The target was a bacterial FeoA-like domain protein, from a family associated with ferrous iron transport. Its binding site combined an exposed β-strand, neighbouring loops and an arginine-rich helical patch.

Target sequence: MTSLDKLSIGDVMTVRELEKNSRVRRRLLDMGITVGAMIKVRGKAPLGDPIEIGVRGYRLTLRKEEASIVLGE

Starting minibinder, 86 residues: MKIIVRIGNYEFERELIEFEGEKEFITRAYKIEDGKKILVYKDQYDVNDKEYFKYMVKRVLENDPEAIKEVIKRFEEGEKELLKNQ

Here is the predicted structure of the unmutated complex.
């Protein structure tokens, strides 16, 4: 298992777990980042923030801190 | 309260909301195909965080620098007015 923020552009992850954090976790669930979702890393700014991902047919950006709570394989 | 900017075959929407006591924008970008709006981007950030919005616009419209500039300009103008009334 690894965290989303450590993936390279082009990598794909299936979400297995979101770390406990009521504010960040709930926001991510509302945005479609749920257990079982497939995520593709589509872009990363030079400092690793923001991280652009594709999920559920659309793209979104995450802060590095937000991506770090998304765990999968 | 929403600001909507349409440019070419895209529509950008920024909606002012309150989330856990903070003012944030939900931003959606749609590609318009055959009269239907297809969601292609969705973000939610604090109203003062402009970097993520600009990143999104550039990624959606990446081959059209004049469209990028116009969208950002129109939202900056609309957001100033929207936040002034809050």

The binder's fourth strand paired with the target strand running from Y58 to T61, while its first helix lay against target P50 and E52. All structures and outcomes described here were predicted computationally, and none was tested in the laboratory. Each round modified the current lead, the best design up to that point, and was judged against it.

## Round 1: K42I

Binder K42, on the fourth strand, lay against target Y58 and formed a backbone hydrogen bond with target R59. Its replacement with isoleucine was predicted to be advantageous and was carried forward. I42 kept both contacts, although binder Y45 loosened its hold on target T61 and R63. A nonpolar, β-branched residue probably suited both the strand and the neighbouring aromatic ring.

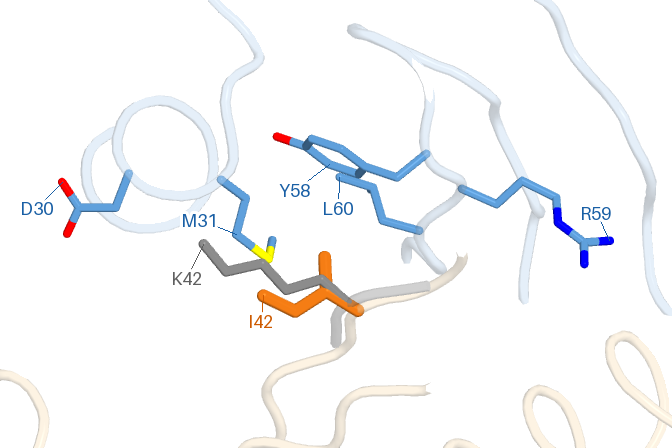
K42I is shown near target Y58, R59 and L60, with the old side chain gray, the new one orange and target residues blue. In every panel, a dashed line is a polar contact in that particular model; the discussion ignores those that don't recur across predictions.

## Round 2: Y41R and Y52G

Binder Y41 rested on target E52, R59, L60 and T61, hydrogen bonding to the last. On the binder's helix, Y52 touched target P50, T61 and R63 and hydrogen bonded to target D49. The double replacement ranked far lower. No reliable complex emerged, perhaps because two aromatic surfaces were removed at once.

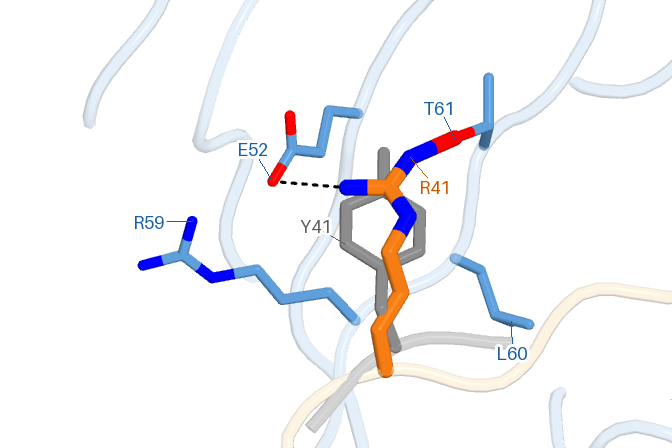
Y41R is shown with target E52, R59, L60 and T61.

## Round 3: V40I and Y41D

Binder V40 made a backbone hydrogen bond with target R59, beside the broad contact of binder Y41. Replacing both was predicted to be severely damaging, and the binder could not be placed with confidence. Aspartate may have sacrificed the ring's packing while bringing negative charge near target E52.

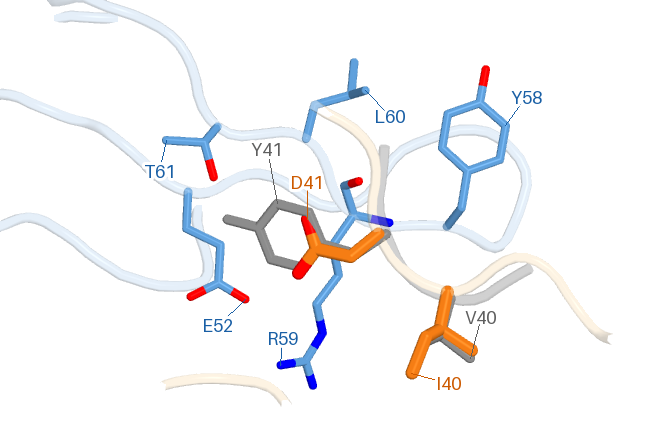
Y41D and V40I appear beside target E52 and Y58 through T61.

## Round 4: V40I and Y55F

V40I was next paired with a replacement of Y55, a binder helix residue lying on target P50 and E52. The variant ranked higher and became the current lead. I40 preserved the backbone bond, while F55 kept the tyrosine's contacts and added target T61. Losing the hydroxyl may have let the ring settle better, though neither replacement was tested alone.

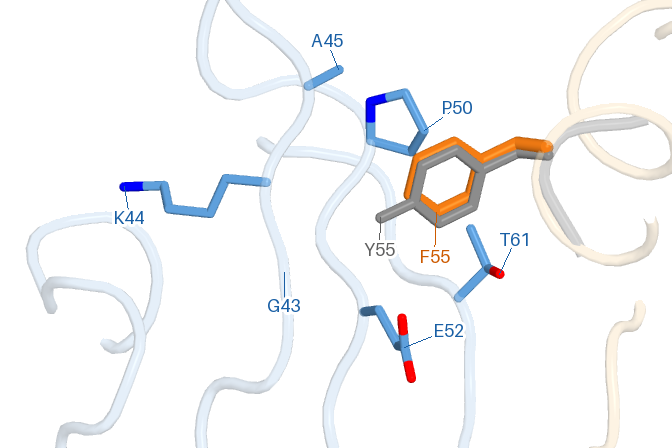
Y55F is shown among target residues including P50, E52 and T61.

## Round 5: I42N

Binder I42 touched target Y58 and paired with the backbone of target R59. With asparagine there, predicted binding was much weaker. Both contacts survived, but the hydrogen bond from binder Y41 moved from target T61 to E52. Asparagine, being polar and a poor strand former, probably supported this segment less well.

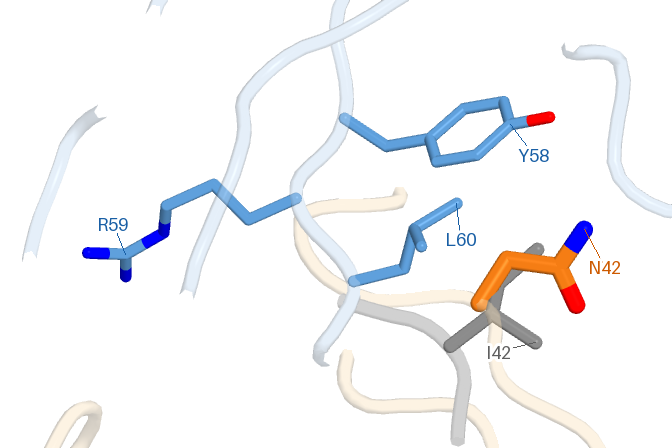
I42N appears beside target Y58, R59 and L60.

## Round 6: Y41M

Methionine replaced binder Y41, which spanned target E52 and R59 through T61. The design ranked lower. M41 still reached target E52 and R59 but lost L60 and T61, including the hydrogen bond. A flexible nonpolar chain apparently replaced only part of what tyrosine offered, and new contacts at binder I42 and F55 did not compensate.

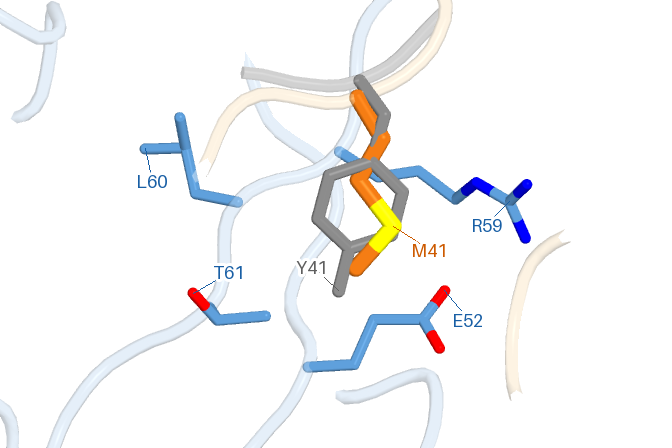
Y41M is shown against target E52, R59, L60 and T61.

## Round 7: E24W and Y41D

E24, on the binder's third strand, formed a salt bridge with target R27, while binder Y41 covered the target strand. Replacing them was predicted to be highly damaging and left no dependable binding geometry. The result echoed the earlier Y41D variant, so the effect of tryptophan could not be separated.

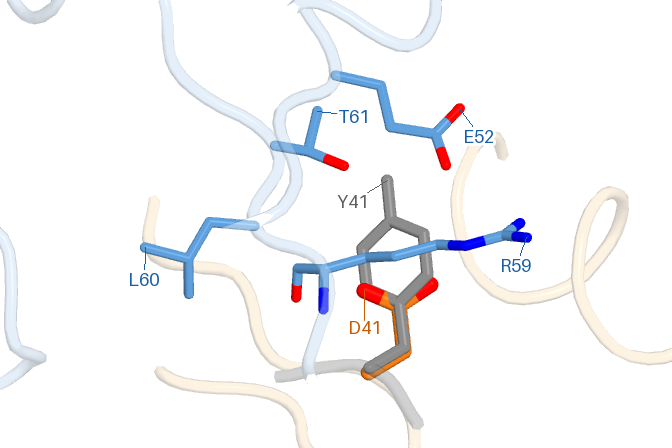
Y41D is shown with target E52, R59, L60 and T61.

## Round 8: Y52F and R59K

Binder Y52 contacted target D49, P50 and R63. Binder R59, on the same helix, formed a salt bridge with target E52 and a hydrogen bond to the backbone of target R42. These two conservative replacements ranked far lower, with no convincing docked arrangement. Altered hydrogen bonding may have contributed, but the share of each change was unclear.

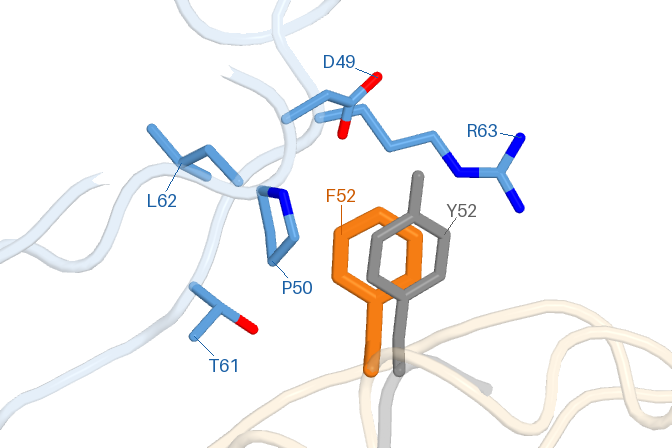
Y52F appears near target D49, P50, T61 and R63.

## Round 9: E24R

This replacement reversed the charge of binder E24, the salt-bridge partner of target R27. Predicted binding was weaker. R24 still lay against target R27, but the two positive groups probably repelled each other.

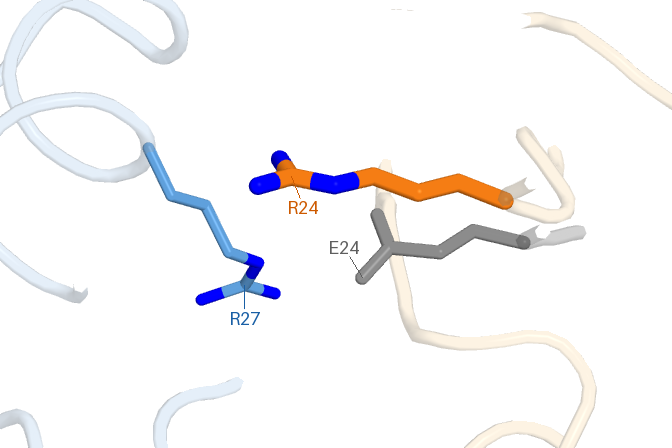
E24R is shown beside target R27.

## Round 10: F19Q and R59N

F19, on the binder's second strand, rested against target R26 and R27, and binder R59 engaged target E52 and R42. The variant ranked much lower. Q19 made no lasting target contact. N59 hydrogen bonded to target E52 and R59 but could not form a salt bridge. Lost aromatic packing, lost charge pairing or both could have been responsible.

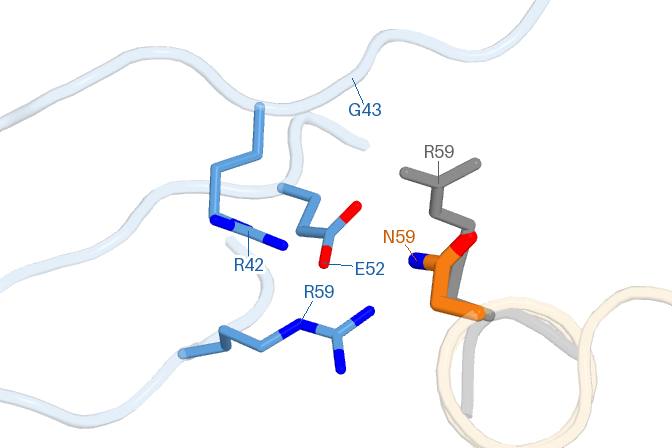
Binder R59N is shown with target R42, G43, E52 and R59.

## Round 11: Y45T and V60F

Binder Y45, on the fourth strand, only grazed target R63, and binder V60, on the helix, only grazed target R59. Their replacement was predicted to be severely damaging, and no trustworthy complex formed. Such marginal contacts did not explain the result.

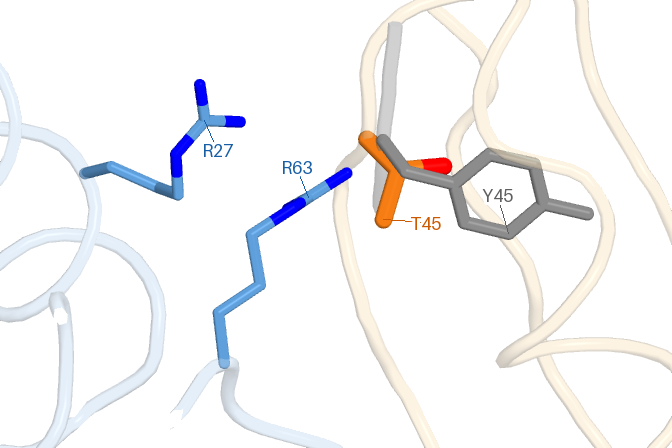
Y45T is shown near target R27 and R63, with the variant superimposed on the earlier design's pose.

## Round 12: Y45A and Y52S

Small residues replaced two binder tyrosines: Y45, at the fringe of target R63, and Y52, which touched target P50 and R63 and hydrogen bonded to target D49. Predicted binding was much stronger, and this design became the current lead. Binder A45 had no persistent target contact, and S52 merely brushed target T61 and R63. Binder F55, however, now also reached target K44, A45 and I51. Removing bulk may have let the helix seat more closely, a benefit attributable only to the pair.

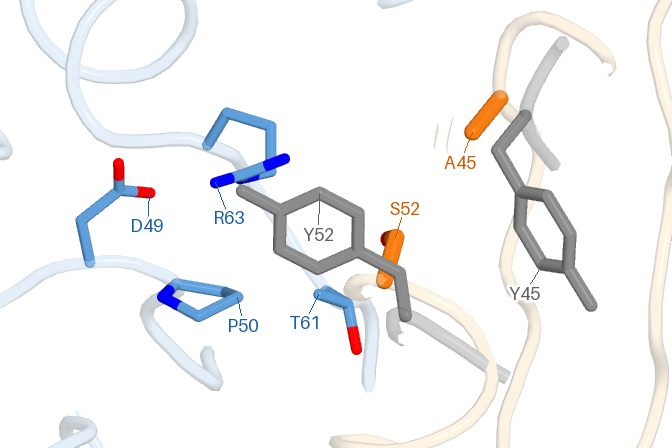
Y52S and Y45A appear with target D49, P50, T61 and R63.

## Round 13: Y41L and F55R

Binder Y41 still covered target E52 and R59 through T61, while binder F55 lay on target K44, A45, P50, I51, E52 and T61. The double replacement ranked far lower and could not be docked reliably. Leucine lacked the ring and hydroxyl, and arginine probably fitted poorly where a nonpolar ring had nestled.

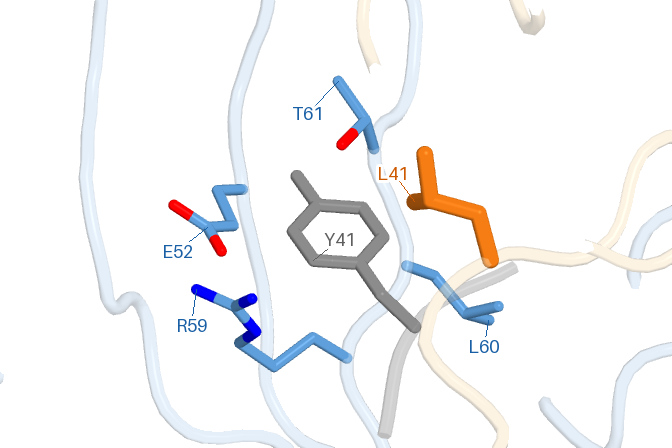
Y41L is shown beside target E52, R59, L60 and T61.

## Round 14: F19M and Y41E

These replacements removed the binder rings lying on target R26 and R27 (F19) and on the target strand (Y41). They were predicted to be strongly damaging, leaving the binder's placement uncertain. Glutamate may have been repelled by target E52, although F19M could also have contributed.

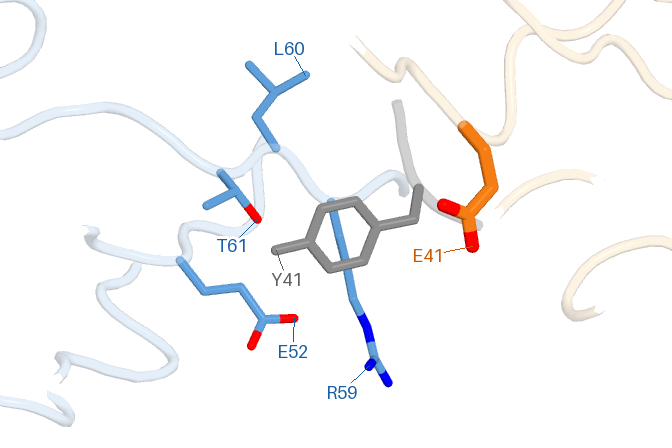
Y41E appears with target E52, R59, L60 and T61.

## Round 15: I42K and R59K

Binder I42 now touched target Y58 and L60, and binder R59 linked target E52 and R42. With lysine at both positions, the design ranked lower. Binder K42 retained its packing, while K59 kept the salt bridge but lost the bond to the backbone of target R42. That loss may have added to the cost of undoing round 1.

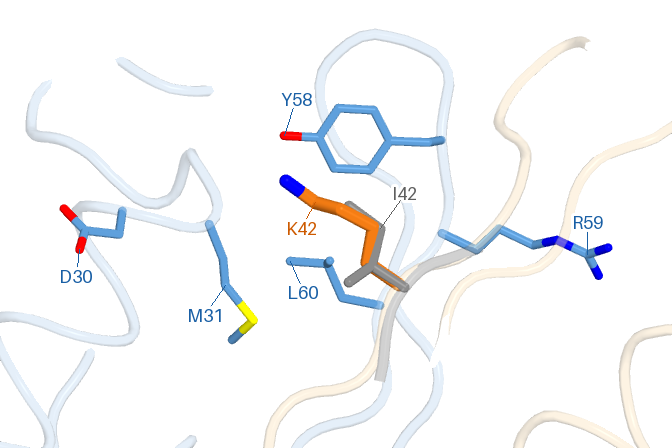
I42K is shown near target D30, M31, Y58, R59 and L60.

## Round 16: D43N

Binder D43, on the fourth strand, made only glancing contact with target T61. With its neutral counterpart, predicted binding was weaker. Binder N43 and the I42 backbone both gained hydrogen bonds to target T61, but binder F55 lost target I51, and binder R59 approached the like-charged target R59. These shifts may have outweighed the added bonds.

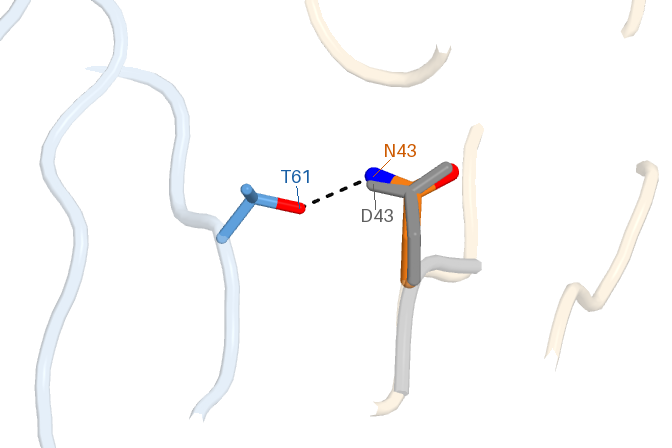
D43N is shown beside target T61.

## Round 17: D49S

D49, in a binder loop, formed a salt bridge with target R63. Serine there was predicted to be highly damaging. S49 scarcely reached target R63, and binder F55 again lost target I51. The charge pair probably helped hold the loop and adjoining helix in position.

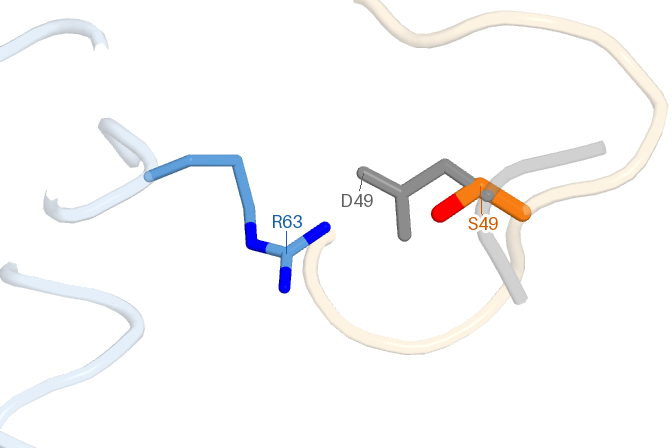
Binder D49S appears next to target R63.

## Round 18: F25Y and Y41D

F25, on the binder's third strand, had no consistent target contact, whereas binder Y41 lay across the target strand and hydrogen bonded to its T61. The variant ranked far lower and gave no credible complex. Y41D had now fared this way with three different partners, making it the likely cause.

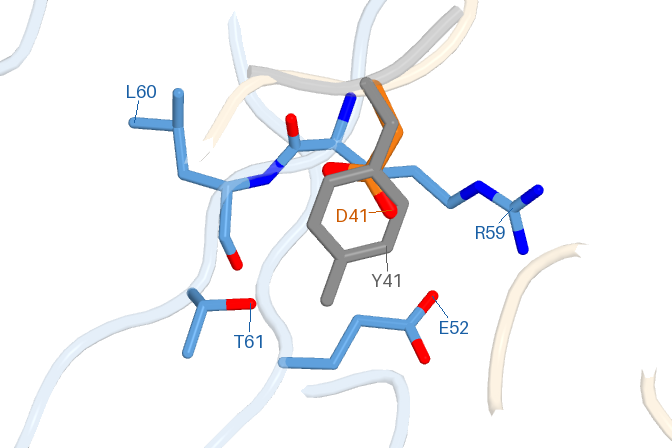
Y41D is shown with target E52, R59, L60 and T61, the variant overlaid on the earlier design's pose.

## The final design

The design from round 12 was the best overall. It carried V40I, K42I, Y45A, Y52S and Y55F, ranked far higher than the start and had a confidently predicted interface.

Final sequence: MKIIVRIGNYEFERELIEFEGEKEFITRAYKIEDGKKILIYIDQADVNDKESFKFMVKRVLENDPEAIKEVIKRFEEGEKELLKNQ

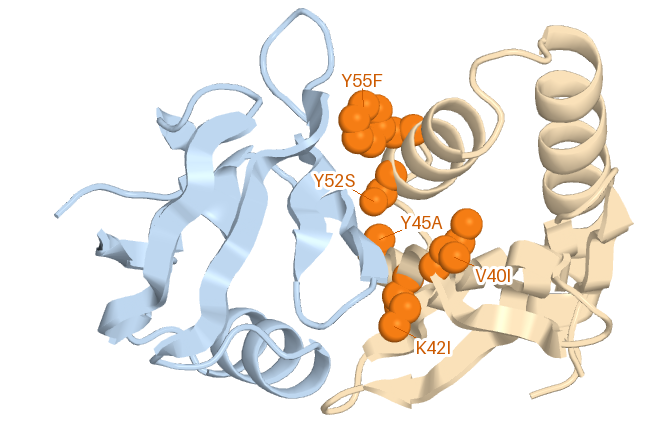
The final complex is shown with the target pale blue, the binder pale orange and side chains that differ from the start as orange spheres.

## What the target wanted from a binder

The predictions favored a binder strand at positions 40 to 42, paired with the backbone of target R59. Tyrosine suited position 41, offering broad packing and a hydrogen bond to target T61. At position 42, nonpolar isoleucine beside target Y58 and L60 outranked lysine and asparagine. On the binder's helix, the favored combination was phenylalanine at 55, lying across the patch around target P50 and I51, with small residues at 52 and nearby strand position 45.

Around this core, the predictions favored complementary charges: binder E24 with target R23 and R27, binder D49 with target R63, and binder R59 with target E52. Binder E20 also paired with target R26, and binder F19 covered target R26 and R27, though neither was varied alone.

The models disfavored replacing binder Y41, placing positive charge at 24, and neutralizing D43 or D49. Every variant that gave up binder R59 also ranked lower, always alongside another change. Extra hydrogen bonds did not ensure stronger predicted binding, whereas trimming two large side chains accompanied a large predicted gain and broader packing by a neighbour.